Designing a Minibinder for the Campylobacter Structural Cement Protein Gp24

The target is Gp24, a structural cement protein from Campylobacter, and the sequence used may be one domain of it.

Target sequence: MFQTKSYSKQALGVPGEIAKAFHNNCNTEPGYTVDEHVIPGCFVQLKTTNKNNETTVTEVIGATGQAITGIILGVCTNDHYVSSCGADAQHIYPKNDNISYLNDGAIFIENDGQIAKKGQYVFLKNDNGKIAFDDNSTKADHTYTGFRVLIGHDTADDGIICITTALGYITKTA

Starting minibinder sequence: HHHRALRRILRALRRQLAPAGDDEEIFEKLEKYADDEDFQEEMEKVYDEAVEKYKDLDIKGVKKILKALYKKYKEWKKNH

Co-folded model of the target and the binder:
Amino acid sequence: MFQTKSYSKQALGVPGEIAKAFHNNCNTEPGYTVDEHVIPGCFVQLKTTNKNNETTVTEVIGATGQAITGIILGVCTNDHYVSSCGADAQHIYPKNDNISYLNDGAIFIENDGQIAKKGQYVFLKNDNGKIAFDDNSTKADHTYTGFRVLIGHDTADDGIICITTALGYITKTA
Amino acid sequence: HHHRALRRILRALRRQLAPAGDDEEIFEKLEKYADDEDFQEEMEKVYDEAVEKYKDLDIKGVKKILKALYKKYKEWKKNH
Repeated sequence: MFQTKSYSKQALGVPGEIAKAFHNNCNTEPGYTVDEHVIPGCFVQLKTTNKNNETTVTEVIGATGQAITGIILGVCTNDHYVSSCGADAQHIYPKNDNISYLNDGAIFIENDGQIAKKGQYVFLKNDNGKIAFDDNSTKADHTYTGFRVLIGHDTADDGIICITTALGYITKTA
Repeated sequence: HHHRALRRILRALRRQLAPAGDDEEIFEKLEKYADDEDFQEEMEKVYDEAVEKYKDLDIKGVKKILKALYKKYKEWKKNH
């Protein structure tokens, strides 16, 4: 298996991998996919509750590439998918599948080619779900995810960052 | 069974509103009854309606959803 990622920016982890080294306690919840936009390492949003469907788990849709129409539940983990393609392979969960999402703790995600600094608030753009980072806790046309950057990425190229729910009251830093 | 989305909805709303500050007392009130099956059903219906109504889930939209839930909580509490 050949690595295609730059060795100079050694990956901290894989998107959707829980970062237990930085948070001893984490909480994950089950979700049931009702679209084809759920990706490990990407946010999931709550779909409107279906009163006549299977009701034992929360119905979720992905945030990636689509409008934010529900509350942000957390980040889809990669622990329900058997990878046959190595670290660079990423699978989109099919509709009507069981997933796990992290709603308390720390997790690795992609930075989407953006600079991210420790302490920044993690947002999703309302009309397309694109991730954004900002020093301020409000951002026009964006939804705050409830996550903050724990380990950032200092350049505007592709990298892996760590985000967390545990920095809720941190002082803003440069 | 009744492992309902209400607790997950409340947890997510709390996180999204945490920087804005003052809603913790409301969350504590709503969570007090979060295991009551009738309360869960009523709150989830209100949530579904609010999400459809407000559509934008920026901090203002999330606050409106919380306000709708709190209004229903007050009505529910008077009758229960």

Every structure and every outcome described here was computed by a model; none was measured in an experiment.

1. The first variant carried two swaps, P19A in helix 1 and K55E in a loop. It was predicted to bind the target less tightly than the incumbent, which at this point was the starting design. Binder Pro19 had packed against target Tyr121, Ser137 and Tyr144, a patch with two aromatic rings. Binder Lys55 had made no steady contact with the target. For the variant, the model could not settle on a reliable placement of either new residue, so its contacts cannot be read. Alanine is smaller than proline and offers less surface to the two tyrosines, which may have contributed. K55E also reversed a charge, however, and the pair was not separated. The starting design remained the incumbent.

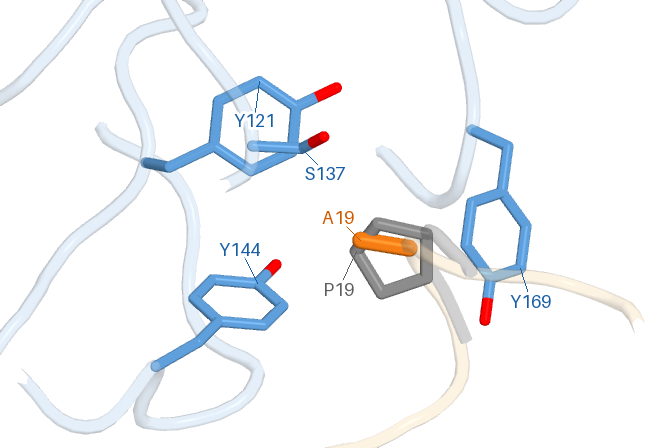
Close-up of P19A near target Tyr121, Ser137, Tyr144 and Tyr169, with the old side chain in gray, the new one in orange and the target's residues in blue. These views use one predicted model apiece and draw its polar contacts as dashes; the text follows the consensus of the predictions, so the two can differ.

2. The second variant combined R8L and Q16N, both in helix 1. Judged against the incumbent, its predicted hold on the target was looser. Binder Arg8 had formed a salt bridge with target Glu29 and had both hydrogen-bonded to and packed against target Thr58. Binder Gln16 had hydrogen-bonded to the backbone of target Ile72 and Tyr144 while packing on Ile72. Neither replacement could be placed with confidence. Leucine has no charge, so it could not have renewed the salt bridge with Glu29, a likely part of the cost. Asparagine keeps glutamine's amide on a shorter side chain, and its share of the loss is unknown. Neither swap was kept.

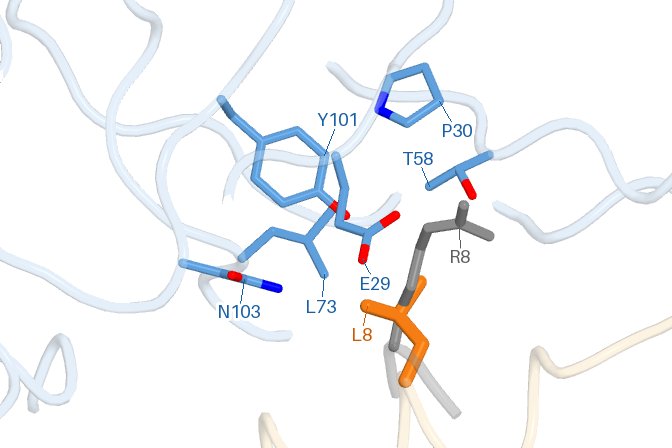
Close-up of R8L, drawn with target Glu29, Pro30, Thr58, Leu73, Tyr101 and Asn103.

3. The third variant paired R8K with Q16N, again in helix 1. With the incumbent as the baseline, the two swaps together lowered predicted affinity for the target. Here the positive charge facing target Glu29 was retained, since lysine, like arginine, is positively charged. The model still gave no trustworthy position for residue 8 or residue 16. Keeping the charge at position 8 was therefore not enough to rescue this pair. Q16N was common to this variant and the previous one, so it may have been the damaging swap, but lysine may also be a poor stand-in for arginine. The comparison leaves both readings open, and the incumbent stood.

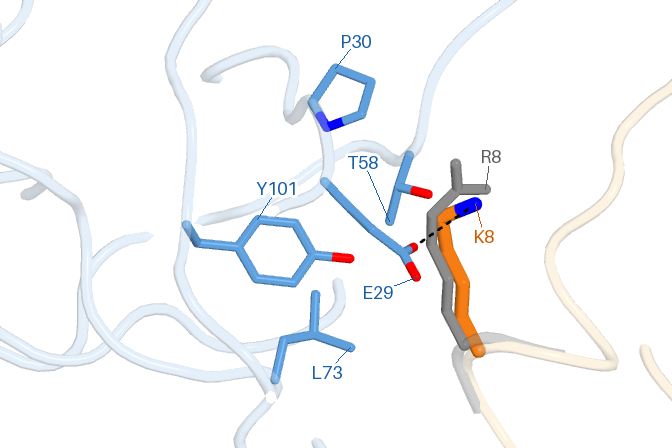
Close-up of R8K, drawn with target Glu29, Pro30, Thr58, Leu73 and Tyr101.

4. The fourth variant joined Q16W in helix 1 to Y47F in helix 3. Its predicted affinity for the target fell relative to the incumbent. Binder Gln16 had used its side chain to hydrogen-bond to the backbone of target Ile72 and Tyr144. Binder Tyr47 had packed on target Leu46 and Ile71 and hydrogen-bonded to the backbone of Ile71. The variant's own contacts were too uncertain to interpret. Phenylalanine keeps the aromatic ring of tyrosine but lacks its hydroxyl, so the side-chain hydrogen bond to Ile71 could not have survived. Tryptophan, for its part, replaced a polar amide with a bulky aromatic group. Either change could have weakened the interface, and the incumbent was retained.

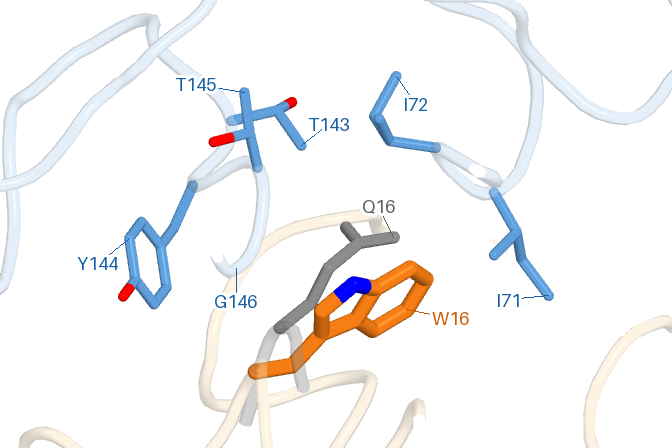
Close-up of Q16W, drawn with target Ile71, Ile72, Thr143, Tyr144, Thr145 and Gly146.

5. The fifth variant carried P19Y in helix 1 and Y47F in helix 3. By prediction, it was probably looser than the incumbent. Binder Pro19 had rested against target Tyr121, Ser137 and Tyr144, and binder Tyr47 against Leu46 and Ile71. Once more the model offered no dependable contacts for the new residues. Tyrosine is much larger than proline, and a plausible reading is that the space beside the target's tyrosines did not accommodate it. Yet Y47F had also been present in the preceding losing pair, so the blame cannot be assigned to position 19 alone. Both original residues stayed.

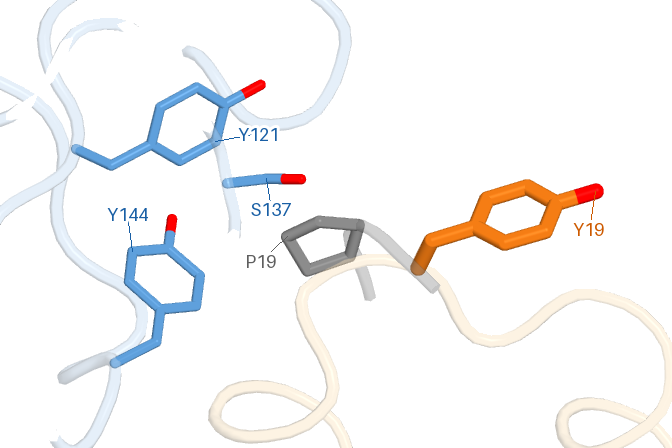
Close-up of P19Y, with the variant laid onto the earlier design's pose beside target Tyr121, Ser137 and Tyr144.

6. The sixth variant made two hydrophobic-for-hydrophobic swaps in helix 1, I9L and L13F. It was expected to bind the target less tightly than the incumbent. Binder Ile9 had packed on target Leu46 and Ile71, and binder Leu13 on Ile71. Both replacements were still greasy, but neither found a well-defined place in the model. Leucine has the same size as isoleucine in a different shape, whereas phenylalanine is larger than leucine. The result suggests that hydrophobic character alone was not sufficient here and that shape or size mattered too. Which of the two swaps did the harm was not resolved, and the incumbent was unchanged.

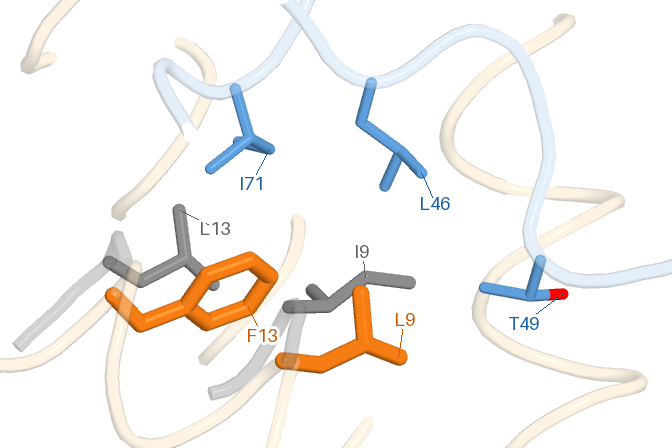
Close-up of I9L and L13F, drawn with target Leu46, Thr49 and Ile71.

7. The seventh variant combined A12L in helix 1 with E31N in helix 2. Judged against the incumbent, it had a looser predicted grip on the target. Binder Ala12 had packed its small side chain on target Ile71, while binder Glu31 had no lasting contact with the target. The new residues' positions were again poorly determined. Leucine is considerably bulkier than alanine, so crowding against Ile71 is a reasonable inference, especially as the other swap lay at a position without contacts. It remains an inference, because E31N was never tried alone. The incumbent kept Ala12 and Glu31.

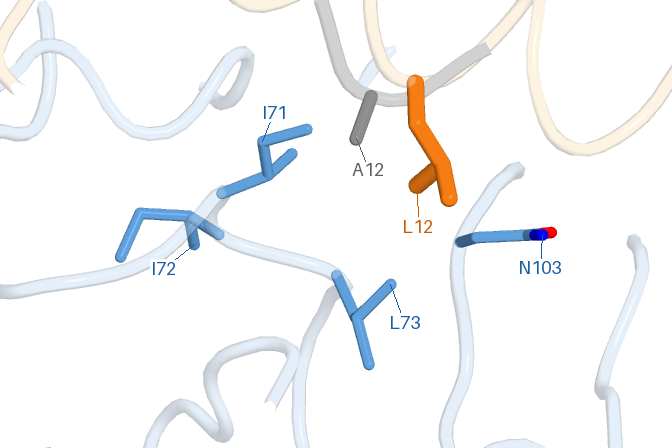
Close-up of A12L, drawn with target Ile71, Ile72, Leu73 and Asn103.

8. The eighth variant carried A5V in helix 1 and D58T in a loop. With the incumbent as the baseline, this pair raised predicted affinity for the target by a large margin. Binder Ala5 had only grazed target Thr49; Val5 packed against it. Binder Asp58 had made marginal contact with target Asn126, His142 and Thr143, while Thr58 packed on target Asp141. Elsewhere, binder Glu44 gained packing on Thr49, and binder Leu57 gained packing on Thr143. Removing a negative charge close to the target's own Asp141 probably relieved repulsion, although the two swaps arrived together and their shares are unknown. Both were carried forward, and this variant became the incumbent.

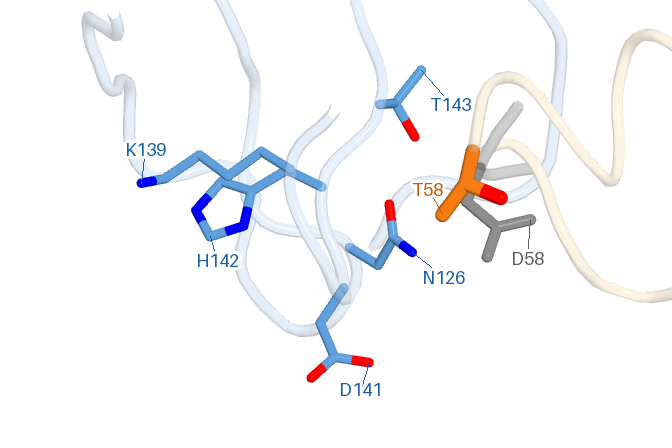
Close-up of D58T, drawn with target Asn126, Lys139, Asp141, His142 and Thr143.

9. The ninth variant added A20L in helix 1 and E41K in helix 3. Its predicted affinity for the target rose relative to the new incumbent. Neither position had touched the target steadily before, and neither did so afterward. The changes appeared elsewhere: binder Arg8 now packed on target Thr58 and binder Tyr47 on Thr48, while binder Val5 and Glu44 both lost their packing on Thr49. These shifts run in both directions and do not clearly explain the gain. Swaps away from the contacts can still matter, but the reason here is not visible. Leu20 and Lys41 were kept alongside Val5 and Thr58, and the combination became the incumbent.

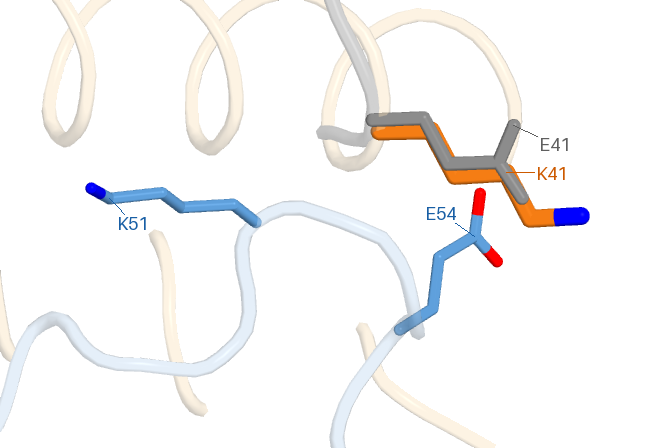
Close-up of E41K, drawn with target Lys51 and Glu54.

10. The tenth variant paired L13F with P19N, both in helix 1. By prediction, it was probably much looser than the incumbent. This time the contacts could be read. Binder Phe13 packed on target Ile71, which Leu13 had only brushed in the incumbent. Binder Asn19, however, held none of the contacts that Pro19 had made with target Tyr121, Ser137 and Tyr144. Binder Arg8 also lost its packing on Pro30 and its hydrogen bond to that residue's backbone, and binder Ile9 lost its packing on Ile71. A polar asparagine is probably a poor match for the tyrosine-rich patch. The gain at position 13 did not make up for the losses, and neither swap was adopted.

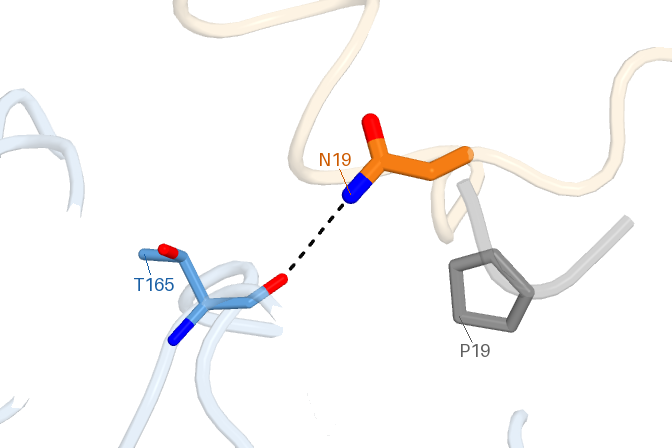
Close-up of P19N near target Thr165, with the old binder laid onto the new pose.

11. The eleventh variant carried K41E in helix 3 and T58D in the loop, returning both positions to their starting residues. It was predicted to bind the target far less tightly than the incumbent. Residue 41 made no steady contact in either form. At position 58, Thr58 had packed on target Asp141, whereas Asp58 made only faint contact with His142 and Thr143. Binder Arg15 gained packing on Gly146, but Arg8 lost its hydrogen bond to the backbone of Pro30, Tyr47 its packing on Thr48, and Leu57 its packing on Ile71. Repulsion between binder Asp58 and target Asp141 is again a likely contributor, though K41E may have added to the loss. Lys41 and Thr58 stayed in place.

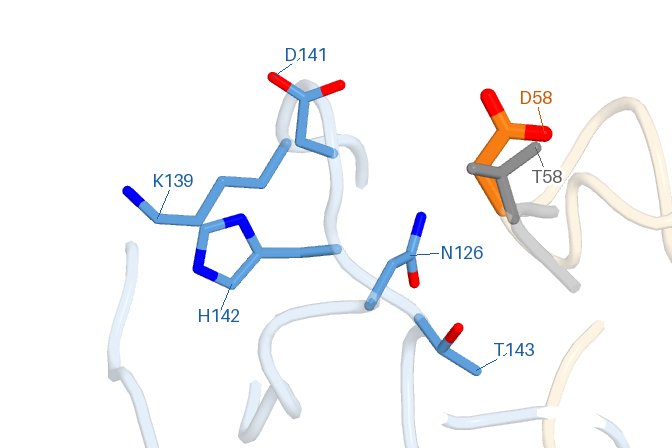
Close-up of T58D, drawn with target Asn126, Lys139, Asp141, His142 and Thr143.

12. The twelfth variant joined A12K and R15Q in helix 1. Judged against the incumbent, its predicted hold on the target was much looser. Binder Ala12 had packed on target Ile71. Binder Arg15 had hydrogen-bonded to the backbone of Ile72, Leu73 and Asn103 and packed on Asn103 and Thr165. No firm contacts could be assigned to either replacement. A12K placed a long, charged side chain where a small one had faced hydrophobic Ile71, and R15Q removed a positive charge. Both are plausible causes, and the pair does not distinguish them. The incumbent was left as it was.

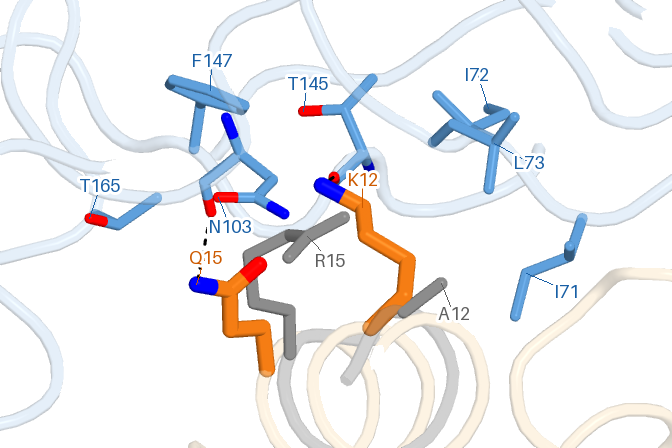
Close-up of R15Q and A12K, drawn with target Ile71, Ile72, Leu73, Asn103, Thr145, Phe147 and Thr165.

13. The thirteenth variant revisited the same two positions with A12G and R15K. With the incumbent as the baseline, it kept predicted affinity for the target at about the same level. Gly12 made only slight contact with target Ile71 and Ile72, but binder Leu13 now packed on Ile71. Lys15 preserved the hydrogen bond to the backbone of Asn103 and the packing on Asn103 and Thr165, while losing the hydrogen bonds to Ile72 and Leu73. A small residue at 12 and a long, positively charged one at 15 were evidently tolerated together. With no predicted advantage, the swaps were not carried forward.

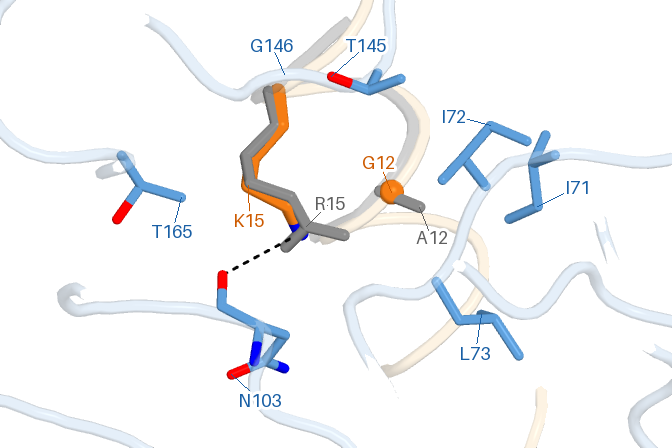
Close-up of R15K and A12G, drawn with target Ile71, Ile72, Leu73, Asn103, Thr145, Gly146 and Thr165.

14. The fourteenth variant carried R11K and Q16K, both in helix 1. Its predicted affinity for the target fell far below that of the incumbent. Binder Arg11 had formed a salt bridge with target Glu29, and binder Gln16 had hydrogen-bonded to the backbone of Ile72 and Tyr144. The model left both lysines without a settled position. R11K preserved the positive charge, while Q16K exchanged a neutral amide for a charged group, so the second swap was the larger chemical change. That makes it a suspect, not a proven cause. Arg11 and Gln16 were retained.

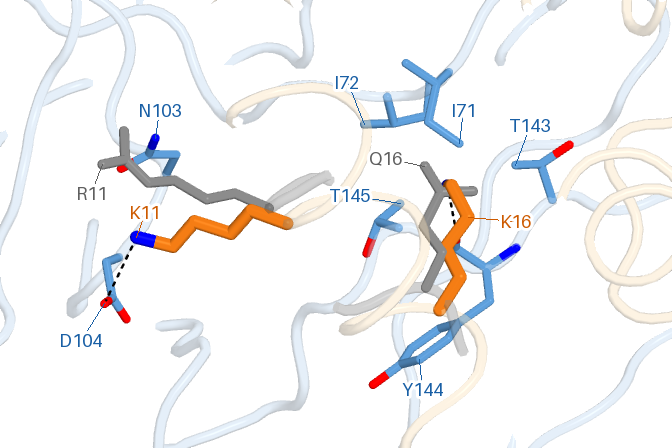
Close-up of Q16K and R11K, drawn with target Ile71, Ile72, Asn103, Asp104, Thr143, Tyr144 and Thr145.

15. The fifteenth variant combined V5I in helix 1 with E24A in helix 2. By prediction, it was probably indistinguishable from the incumbent. Binder Val5 had barely met target Val57 and Thr58; the larger Ile5 packed on Thr58. Against that, binder Tyr47 lost its packing on Thr48. Position 24 made no steady contact before or after. One modest contact gained and another lost is consistent with a level result. The incumbent kept Val5 and Glu24.

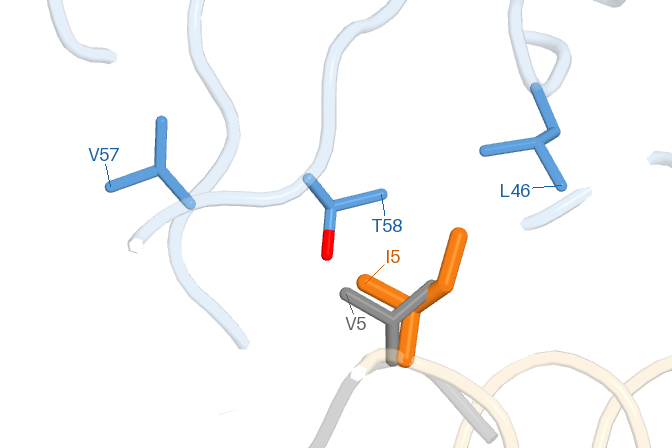
Close-up of V5I, drawn with target Leu46, Val57 and Thr58.

16. The sixteenth variant carried K41R in helix 3 and L57G in the loop. It was predicted to bind the target much less tightly than the incumbent. Binder Leu57 had packed on target Ile68, Thr69, Gly70, Ile71 and Thr143, and its backbone had hydrogen-bonded to Thr143. Gly57 kept backbone hydrogen bonding to Thr143 but lost all that packing. Binder Arg8, Arg15 and Gln16 also lost hydrogen bonds to the backbone of Pro30, Ile72 and Tyr144, respectively. The missing hydrophobic side chain is the likeliest cause, since K41R kept its charge at a position without steady contacts. Neither swap was kept.

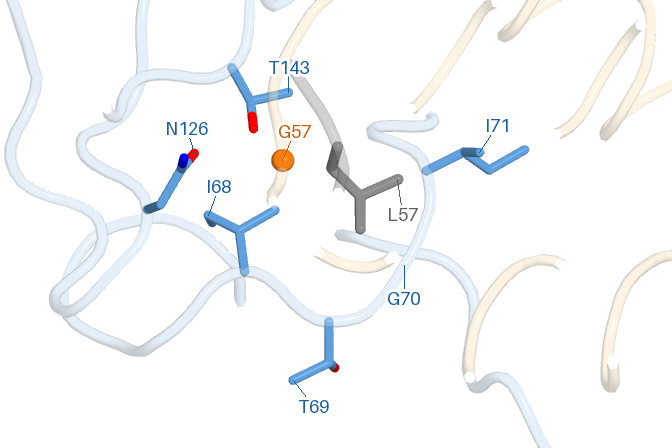
Close-up of L57G, drawn with target Ile68, Thr69, Gly70, Ile71, Asn126 and Thr143.

The overall best design was therefore the starting sequence with A5V, D58T, A20L and E41K, predicted to bind far more tightly than the start.

Final minibinder sequence: HHHRVLRRILRALRRQLAPLGDDEEIFEKLEKYADDEDFQKEMEKVYDEAVEKYKDLTIKGVKKILKALYKKYKEWKKNH

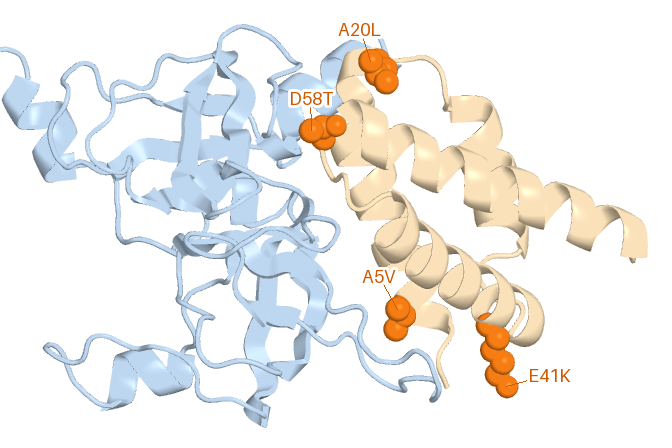
The whole final complex, with the target in pale blue, the binder in pale orange and the side chains that differ from the start shown as orange spheres.

For this target, the predictions favor a binder whose helix 1 supplies most of the contacts. Arginines at 8 and 11 suit target Glu29, though every swap tried there was paired with one at Gln16. A glutamine at 16 is favored for reaching the backbone of Ile72 and Tyr144; asparagine, tryptophan and lysine all appeared in losing pairs. Position 15 appears to want a long, positively charged side chain, with lysine tolerated beside A12G.

Around target Leu46 and Ile71, the predictions favor Ile9, a small residue at 12 and Tyr47, with its ring and hydroxyl. Pro19 suits the patch formed by Tyr121, Ser137 and Tyr144; alanine, tyrosine and asparagine there all came with losses. In the loop, Leu57 should keep its hydrophobic side chain, and position 58 favors neutral threonine over aspartate near target Asp141. Valine and isoleucine look equivalent at 5, while the benefit of A20L with E41K remains unexplained.

The features to avoid are bulk or charge at 12, a bare glycine at 57 and a negative charge at 58. Most of these swaps were tested in pairs, so each lesson is a predicted preference, not a settled rule.